# Side-chain replacements in an antibody Fv against YczG

The target is the HTH-type transcriptional regulator YczG from Actinomycetes.

Target sequence: MSDDRHPATEDLRLRKVLAALADPVRLTMVRALAALDESPCVELHHTAGLTISQPTFSHHQKVLREAGILRERVHGAQRIISLRTEDLDACFPGLLKAVLATPEDLV

Starting Fv, numbered sequentially along each chain: VH: QVQLVQSGAEVKKPGASVKVSCKAFGYLSPYDKIHWVRQAPGQGLEWVGWIVYGYPVERYAQKFQGRVTMTRDTSISTAYMELSRLRSDDTAVYYCARSHYLYPSSIDSWGQGTMVTVSS VL: DIQMTQSPSSVSASVGDRVTIACQASQYDSDRFNWYQQRPGKAPQLLIYKTSSLESGVPSRFSGSGSGTDFTLTINSLQPEDFATYYCQQSFHGIVTFGGGTKLEIK

Folding the sequences together gives this model.
């Protein structure tokens, strides 16, 4: 279920990751997840402070998942979201650190 | 590579509050988490909660909801835990500890601990 | 919610022995399962993360494994510095749970 919706670590590609991160909504989601660590989908939407519709939020979540930036896992009735921080750092050393360390006014 | 140094031992009466500090030496990312974990004499480790160092995001163990508040002052690189309405079974060593944001599942740096004794 | 059962609560062993410590979790996430060592009078120290990865500086006589809800820590050829208390730990949805601990004593 969840694993076939996520690229394997060896299949991660820099251009897909960079393209997924090149959107202000998706950058906001990534920063919120870095602070939350693990989050239900509903909590991520709320904590990110986004004023977009639920279908638009789900689209952004799908883009991040398919690029290999986030992982979804099912627990009971909830879908739990987290960043693939170790996989990203293994494939692209320092990339996520640089993204998260960037001052908000340059985002 | 971060060192965590905690405030000194405290003796409190039941019903009082205690506030323990945890000062960081070295770099903490705003996305790092500061955990608080306690250990009663002769007992195991009990997680109290965490706060994100640079943002007002926190999680508390259900047992402590309503009695614990975790804060931080980033200008002095210090995190705090305040536990209110103390009981004798709150007597424990209280540790602060860090999770690095890139490896958030594990706790890789620990303070020396602060003994809090609650007795009449 | 994660419930952790760690066994045994104590074990006596001699230098050079092999010791195995078990931990059973009610939920499973091997990426978020860790082991800690606590020497008497000291703070805990991270020993093993992600079920089987050794923290920097941890000797190779330590190993971890897990399958499903069952996790083990193995210490091959015990040394005097290994007499300590060991804790398993897992996190789920931002909640951290420790096992009850295993005190390893000299025989």
């Amino acid at each position: 279920m969840s694993d076939d919706r996520h690229p394997a670590t060896e299949d991660l590609r820099l251009r897909k990751v960079l393209a997924a991160l090149a959107d202000p909504v998706r950058l906001t989601m990534v920063r919120a997840l870095a602070a939350l660590d693990e989050s239900p989908c509903v909590e991520l939407h709320h904590t990110a402070g986004l004023t977009i519709s639920q279908p638009t939020f789900s689209h952004h979540q799908k883009v991040l998942r398919e690029a290999g930036i986030l992982r979804e896992r099912v627990h009971g009735a909830q879908r739990i979201i987290s960043l693939r921080t170790e996989d990203l750092d293994a494939c692209f050393p320092g990339l996520l650190k640089a993204v998260l360390a960037t001052p908000e006014d340059l985002v | 590579q971060v060192q965590l140094v905690q405030s000194g031992a405290e003796v409190k009466k039941p019903g009082a509050s205690v506030k323990v500090s945890c000062k960081a030496f070295g770099y903490l990312s705003p996305y790092d988490k500061i955990h608080w974990v306690r250990q009663a004499p002769g007992q195991g480790l009990e997680w109290v909660g965490w706060i994100v160092y640079g943002y007002p995001v926190e999680r508390y163990a259900q047992k402590f909801q309503g009695r614990v508040t975790m804060t931080r002052d980033t200008s002095i690189s210090t995190a705090y835990m305040e536990l209110s309405r103390l009981r004798s079974d709150d007597t424990a060593v209280y540790y602060c500890a860090r999770s690095h944001y890139l490896y958030p599942s594990s706790i890789d740096s620990w303070g020396q601990g602060t003994m809090v004794t609650v007795s009449s | 919610d994660i419930q952790m059962t760690q066994s045994p609560s104590s074990v006596s062993a001699s230098v050079g022995d092999r010791v195995t410590i078990a931990c059973q979790a009610s939920q499973y996430d091997s990426d978020r399962f860790n082991w800690y060592q606590q020497r008497p009078g000291k703070a805990p120290q991270l020993l093993i993360y992600k079920t089987s990865s050794l923290e920097s500086g941890v000797p190779s006589r330590f190993s971890g494994s897990g399958s499903g809800t069952d996790f083990t820590l193995t210490i091959n050829s015990l040394q005097p510095e290994d007499f300590a208390t060991y804790y398993c730990q897992q996190s789920f949805h931002g909640i951290v749970t420790f096992g009850g601990g295993t005190k390893l004593e000299i025989k």

All structures and effects on binding described here are predicted by computation, and none has been measured experimentally.

## Heavy-chain K33R+Y103R

The first candidate, heavy-chain K33R+Y103R, is expected to hurt binding greatly. In the starting design, heavy-chain K33 hydrogen-bonds to the backbone of target A35, while heavy-chain Y103 rests against target E86 and hydrogen-bonds to target D89. Arginine might seem suited to those acids, but the candidate cannot be placed reliably on the target, so contacts offer no explanation. The starting design remains the incumbent.

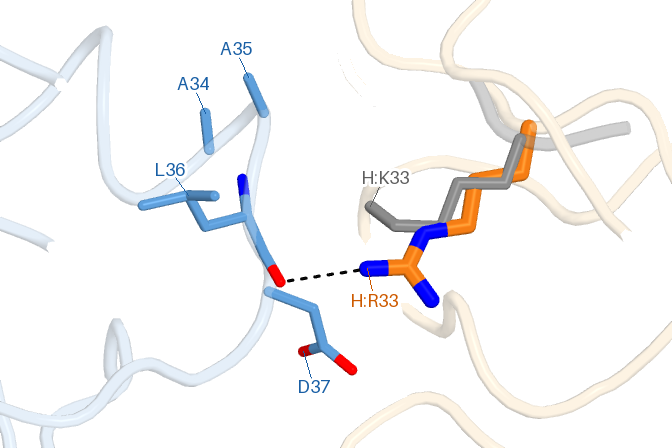
Heavy-chain K33R beside target A34 to D37, with the old side chain gray, the new one orange and the target's residues blue. The close-ups each come from a single predicted structure, whose polar contacts are dashed; the description keeps to bonds found in a majority of the models.

## Heavy-chain Y31G+K33R

Heavy-chain Y31G+K33R is also expected to hurt severely, and is dropped. Heavy-chain Y31, in CDR-H1, hydrogen-bonds to target R31 and covers target A34, A35 and L100, which glycine has no side chain to do. Again no dependable pose emerges. Suspicion falls on the shared heavy-chain K33R, although neither candidate isolates it.

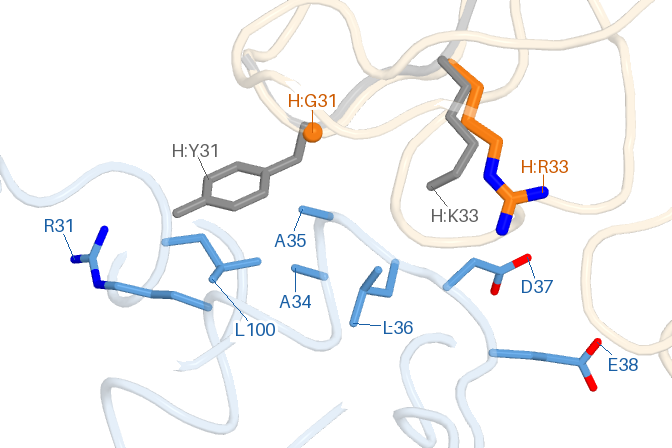
Heavy-chain Y31G+K33R laid onto the earlier design's pose, near target R31, A34, A35 and L100.

## Heavy-chain Y101W+L102I

The CDR-H3 pair, heavy-chain Y101W+L102I, is expected to help and becomes the incumbent. Heavy-chain Y101 lies against target K97 and L100, and tryptophan extends that coverage to target T85 and L96. Its larger ring plausibly buries more nonpolar surface. Heavy-chain I102 keeps the leucine's backbone hydrogen bond to target T85 but leans on target D89 instead of L96, and heavy-chain Y103 loses its bond to target D89. The credit belongs to the pair.

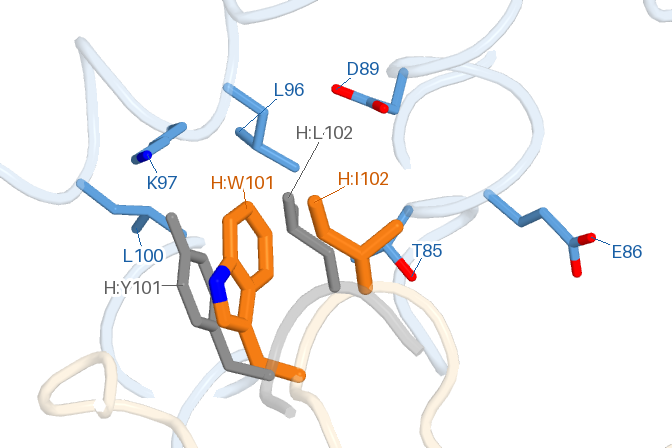
Heavy-chain Y101W+L102I among target T85, D89, L96, K97 and L100.

## Heavy-chain R59M + light-chain K50N

Combining heavy-chain R59M with light-chain K50N is expected to hurt, so the incumbent stands. Heavy-chain R59 in CDR-H2 forms a salt bridge with target E43, as light-chain K50 in CDR-L2 does with target E86. Neither neutral replacement holds a lasting contact, and heavy-chain Y31 loses its hydrogen bond to target R31. Lost charge pairing is a likely cause.

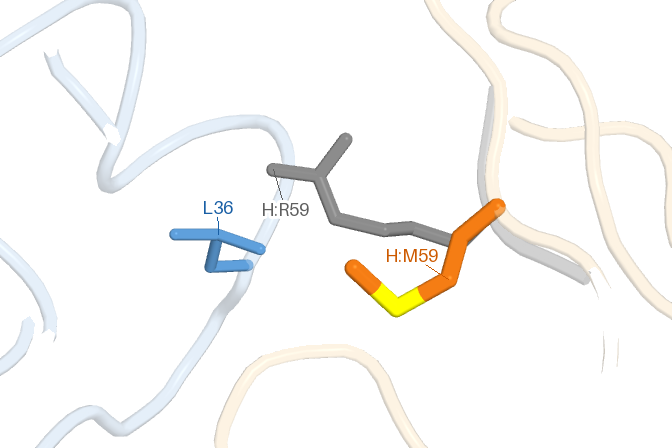
Heavy-chain R59M near target L36, with the old binder laid onto the new pose.

## Light-chain D29N+S91K

Light-chain D29N+S91K is expected to help, and both replacements are carried forward. In CDR-L1, light-chain D29 pairs with target R73 but sits near the like-charged target E38. Asparagine gives up both attraction and repulsion, and only grazes target H75. In CDR-L3, light-chain K91 forms a salt bridge with target D37, where serine had no stable contact. Both replacements make the binder more positive, which probably suits this acidic loop. Meanwhile heavy-chain W101 reaches target A34, and heavy-chain Y103 regains its bond to target D89.

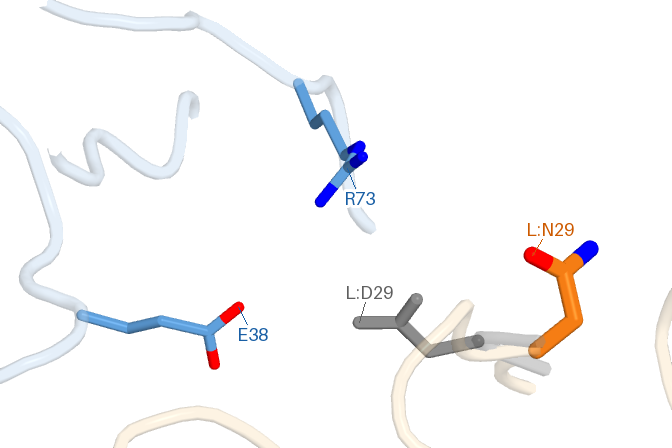
Light-chain D29N with target E38 and R73.

## Heavy-chain W101L + light-chain K91N

With heavy-chain W101L and light-chain K91N, the change is expected to hurt badly, and neither is kept. Of the tryptophan's footprint across target A34, T85, L96, K97 and L100, leucine retains only the last. Light-chain N91 merely brushes target D37, and the salt bridge is gone. Reduced burial and the missing charge may both contribute.

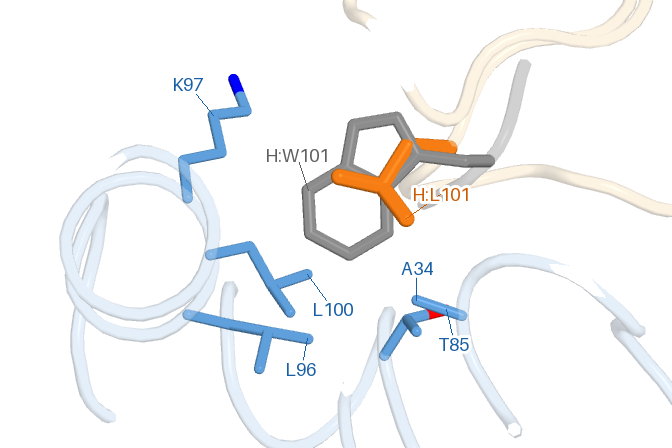
Heavy-chain W101L with target A34, T85, L96, K97 and L100.

## Heavy-chain W101M + light-chain K50R

Heavy-chain W101M together with light-chain K50R is expected to hurt, leaving the incumbent in place. Methionine holds target K97 and L100 but lets go of target A34, T85 and L96. Light-chain R50 preserves the salt bridge to target E86 and adds packing there. The contacts therefore suggest, without proving, that a flexible chain is a poor substitute for the broad indole ring.

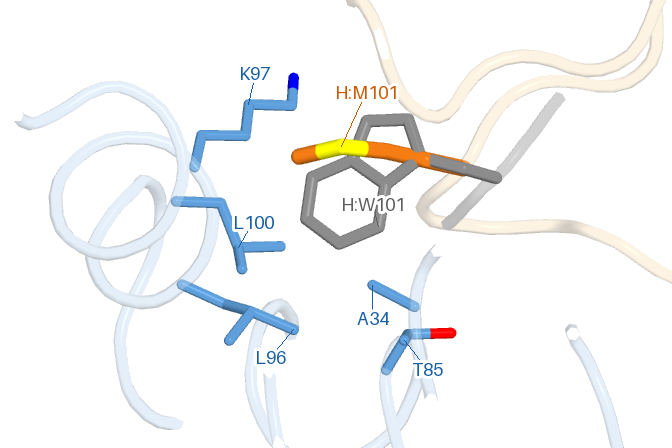
Heavy-chain W101M beside target A34, T85, L96, K97 and L100.

## Heavy-chain I102S + light-chain Y28N

Pairing heavy-chain I102S with light-chain Y28N is expected to hurt substantially, and the candidate is set aside. Heavy-chain I102 lies against target T85 and D89 and bonds to the former through its backbone, whereas serine scarcely reaches target T85. In CDR-L1, light-chain Y28 rests on target H75, a contact that asparagine does not sustain. Small polar residues apparently leave too little packing, and a side-chain replacement may cost even a backbone bond.

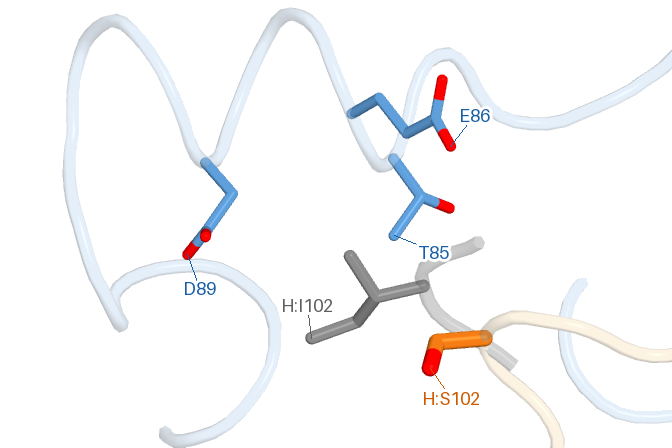
Heavy-chain I102S near target T85, E86 and D89.

## Heavy-chain Y31G + light-chain R32K

The incumbent also survives heavy-chain Y31G with light-chain R32K, a pair expected to hurt greatly. Glycine forfeits the hydrogen bond to target R31 and the packing against target A34, A35 and L100. Light-chain R32, in CDR-L1, forms salt bridges with target D37 and E38, which the shorter lysine fails to hold despite its equal charge. New contacts, including heavy-chain P30 against target A101, do not appear to compensate.

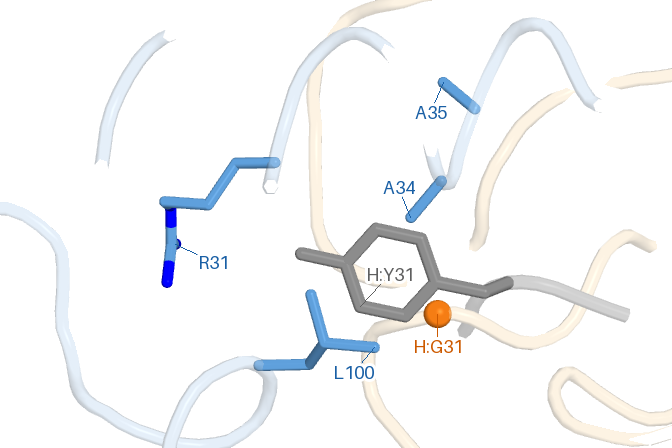
Heavy-chain Y31G with target R31, A34, A35 and L100.

## Heavy-chain V52Y + light-chain R32L

Heavy-chain V52Y with light-chain R32L is expected to hurt severely and is not retained. In CDR-H2, the tyrosine keeps valine's contact with target A35 and adds hydrogen bonds to the backbone of target A34 and A35. However, heavy-chain Y31, K33 and W101 each lose a contact with those alanines, which suggests crowding. Light-chain L32 still touches target E38 but cannot form the arginine's salt bridges. New hydrogen bonds must be weighed against such losses.

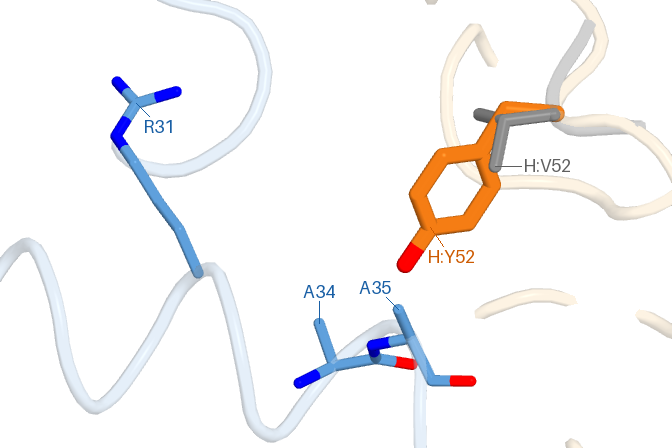
Heavy-chain V52Y near target R31, A34 and A35, with the old binder laid onto the new pose.

## Light-chain R32K+H93L

Light-chain R32K+H93L is expected to make little difference, so the incumbent stays. Lysine again loses the salt bridges to target D37 and E38. In CDR-L3, light-chain L93 keeps the histidine's backbone hydrogen bond to target E38 and its contact with target I80, while also settling against target E38, S39 and P40. Better packing may offset the lost charge pairs, or both replacements may be nearly neutral.

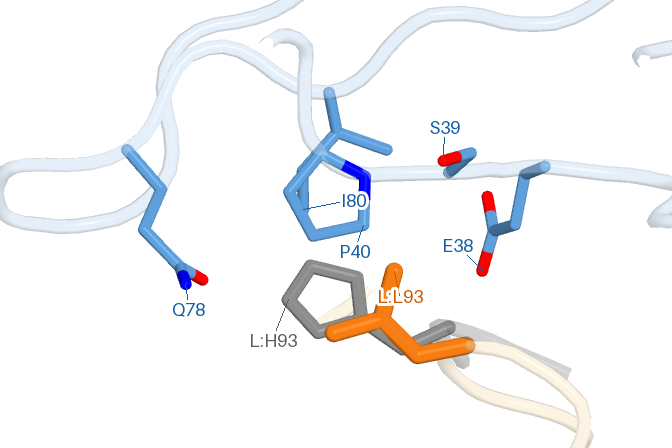
Light-chain H93L among target E38, S39, P40 and I80.

## Light-chain R32N+F92N

The asparagines of light-chain R32N+F92N are expected to hurt, and neither is adopted. Light-chain N32 makes no persistent contact in place of the arginine's salt bridges. Light-chain F92, in CDR-L3, lies against target H75, whereas asparagine only skims target E38, R73 and H75. The loss of charge, of aromatic surface, or of both could account for the outcome.

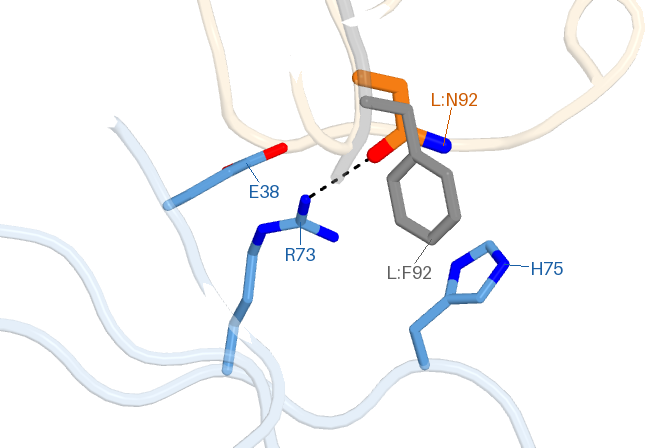
Light-chain F92N beside target E38, R73 and H75.

## Heavy-chain Y103H + light-chain K50H

Introducing heavy-chain Y103H and light-chain K50H is expected to hurt, and the incumbent is unchanged. Both histidines touch and hydrogen-bond to target E86, but the tyrosine's bond to target D89 and the lysine's salt bridge to target E86 disappear. Light-chain R32 also loses its bridge to target D37. Histidine is mostly uncharged at neutral pH, so it probably complements this acidic patch less well than lysine does.

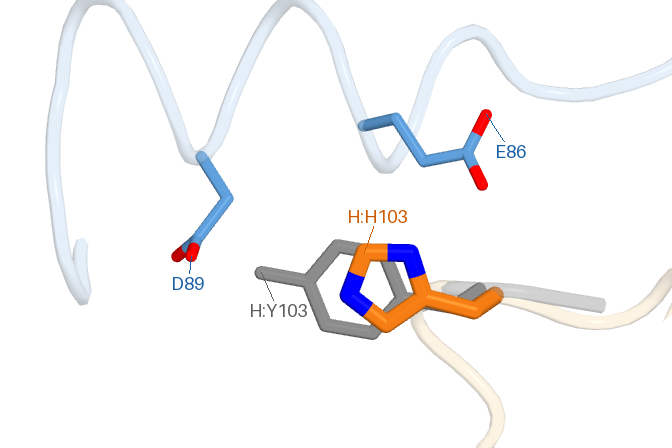
Heavy-chain Y103H with target E86 and D89.

## Heavy-chain Y31N + light-chain F92Y

Heavy-chain Y31N with light-chain F92Y is expected to hurt a great deal, and is discarded. Asparagine touches target L100 and bonds to its backbone, but abandons target R31, A34 and A35. Light-chain Y92, larger by only a hydroxyl, exchanges packing against target H75 for glancing contacts with target E38, P40, R73, Q78 and I80. Both sites seem to lose a well-seated ring, and their effects cannot be separated.

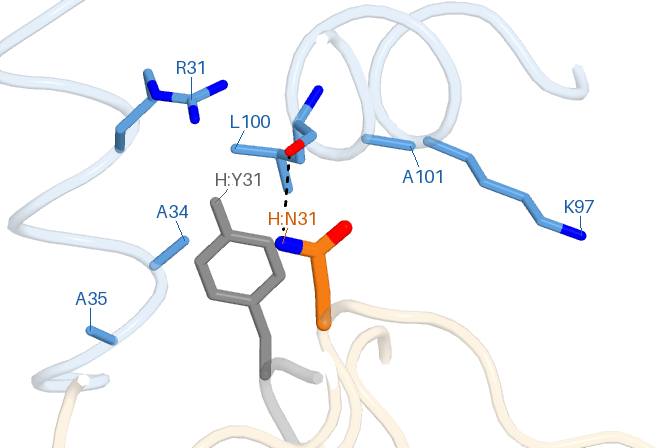
Heavy-chain Y31N near target R31, A34, A35 and L100.

## Heavy-chain S29F + light-chain H93L

Heavy-chain S29F with light-chain H93L is expected to help, and the candidate becomes the incumbent. Heavy-chain S29, in CDR-H1, has no regular contact, whereas phenylalanine reaches target K97, L100 and A101. Light-chain L93 again adds packing along target E38, S39 and P40 while keeping its backbone bond. Greater nonpolar burial plausibly outweighs the losses, which include the heavy-chain R59 bridge to target E43 and the heavy-chain Y103 bond to target D89. Neither replacement is tested alone.

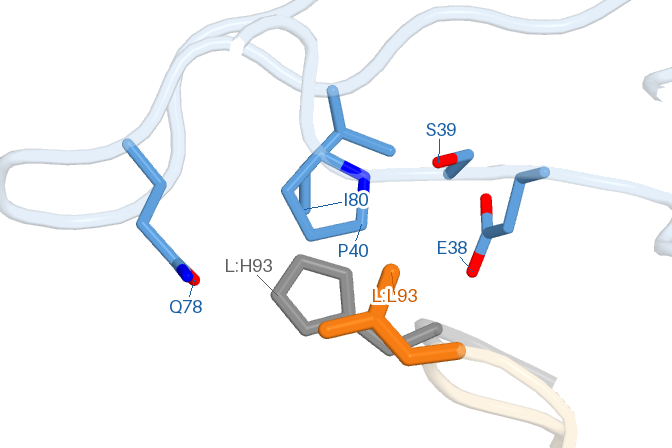
Light-chain H93L with target E38, S39, P40, Q78 and I80.

## Heavy-chain S29F+Y101W+L102I with light-chain D29N+S91K+H93L

This last incumbent is the best design overall. Relative to the start, its replacements together are expected to help greatly, and its interface is predicted with confidence.

Final Fv: VH: QVQLVQSGAEVKKPGASVKVSCKAFGYLFPYDKIHWVRQAPGQGLEWVGWIVYGYPVERYAQKFQGRVTMTRDTSISTAYMELSRLRSDDTAVYYCARSHWIYPSSIDSWGQGTMVTVSS VL: DIQMTQSPSSVSASVGDRVTIACQASQYNSDRFNWYQQRPGKAPQLLIYKTSSLESGVPSRFSGSGSGTDFTLTINSLQPEDFATYYCQQKFLGIVTFGGGTKLEIK

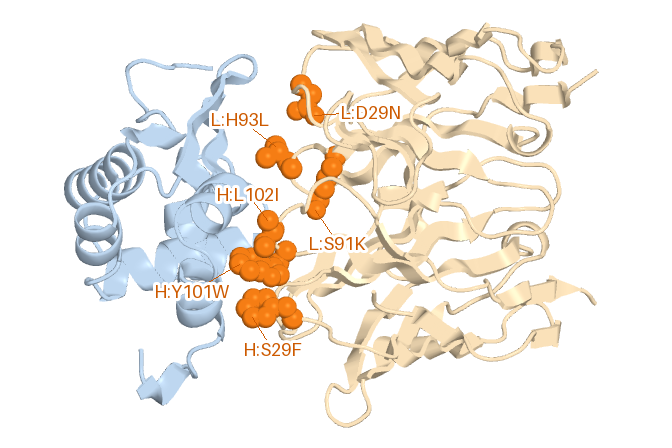
The final complex, with the target pale blue, the binder pale orange and the side chains that differ from the start as orange spheres.

Because every candidate carries paired replacements, preferences at single positions are inferences. On the target's helices, the predictions favor broad nonpolar side chains: heavy-chain F29 and W101 around target K97 and L100, heavy-chain Y31 over target A34 and A35 with a hydrogen bond to target R31, and heavy-chain I102 at target T85. They also favor retaining heavy-chain K33 and the compact heavy-chain V52 beside target A35, and heavy-chain Y103 against target E86.

From the light chain, the predictions favor positive charge facing the target's acids, with light-chain K50 at target E86 and light-chain K91 at target D37. Neutral light-chain N29 hydrogen-bonds to target R73 in the final model, while light-chain F92 covers target H75 and light-chain L93 fits against target P40 and I80. Light-chain R32 is less certain, since no candidate replacing it improves, yet it is absent from the final contacts.

The predictions disfavor shrinking the aromatic residues, putting small polar groups at packing positions, neutralizing the lysines that face acids, and adding bulk around target A35. Even conservative exchanges, such as arginine for lysine or tyrosine for phenylalanine, cannot be assumed to preserve the modelled fit.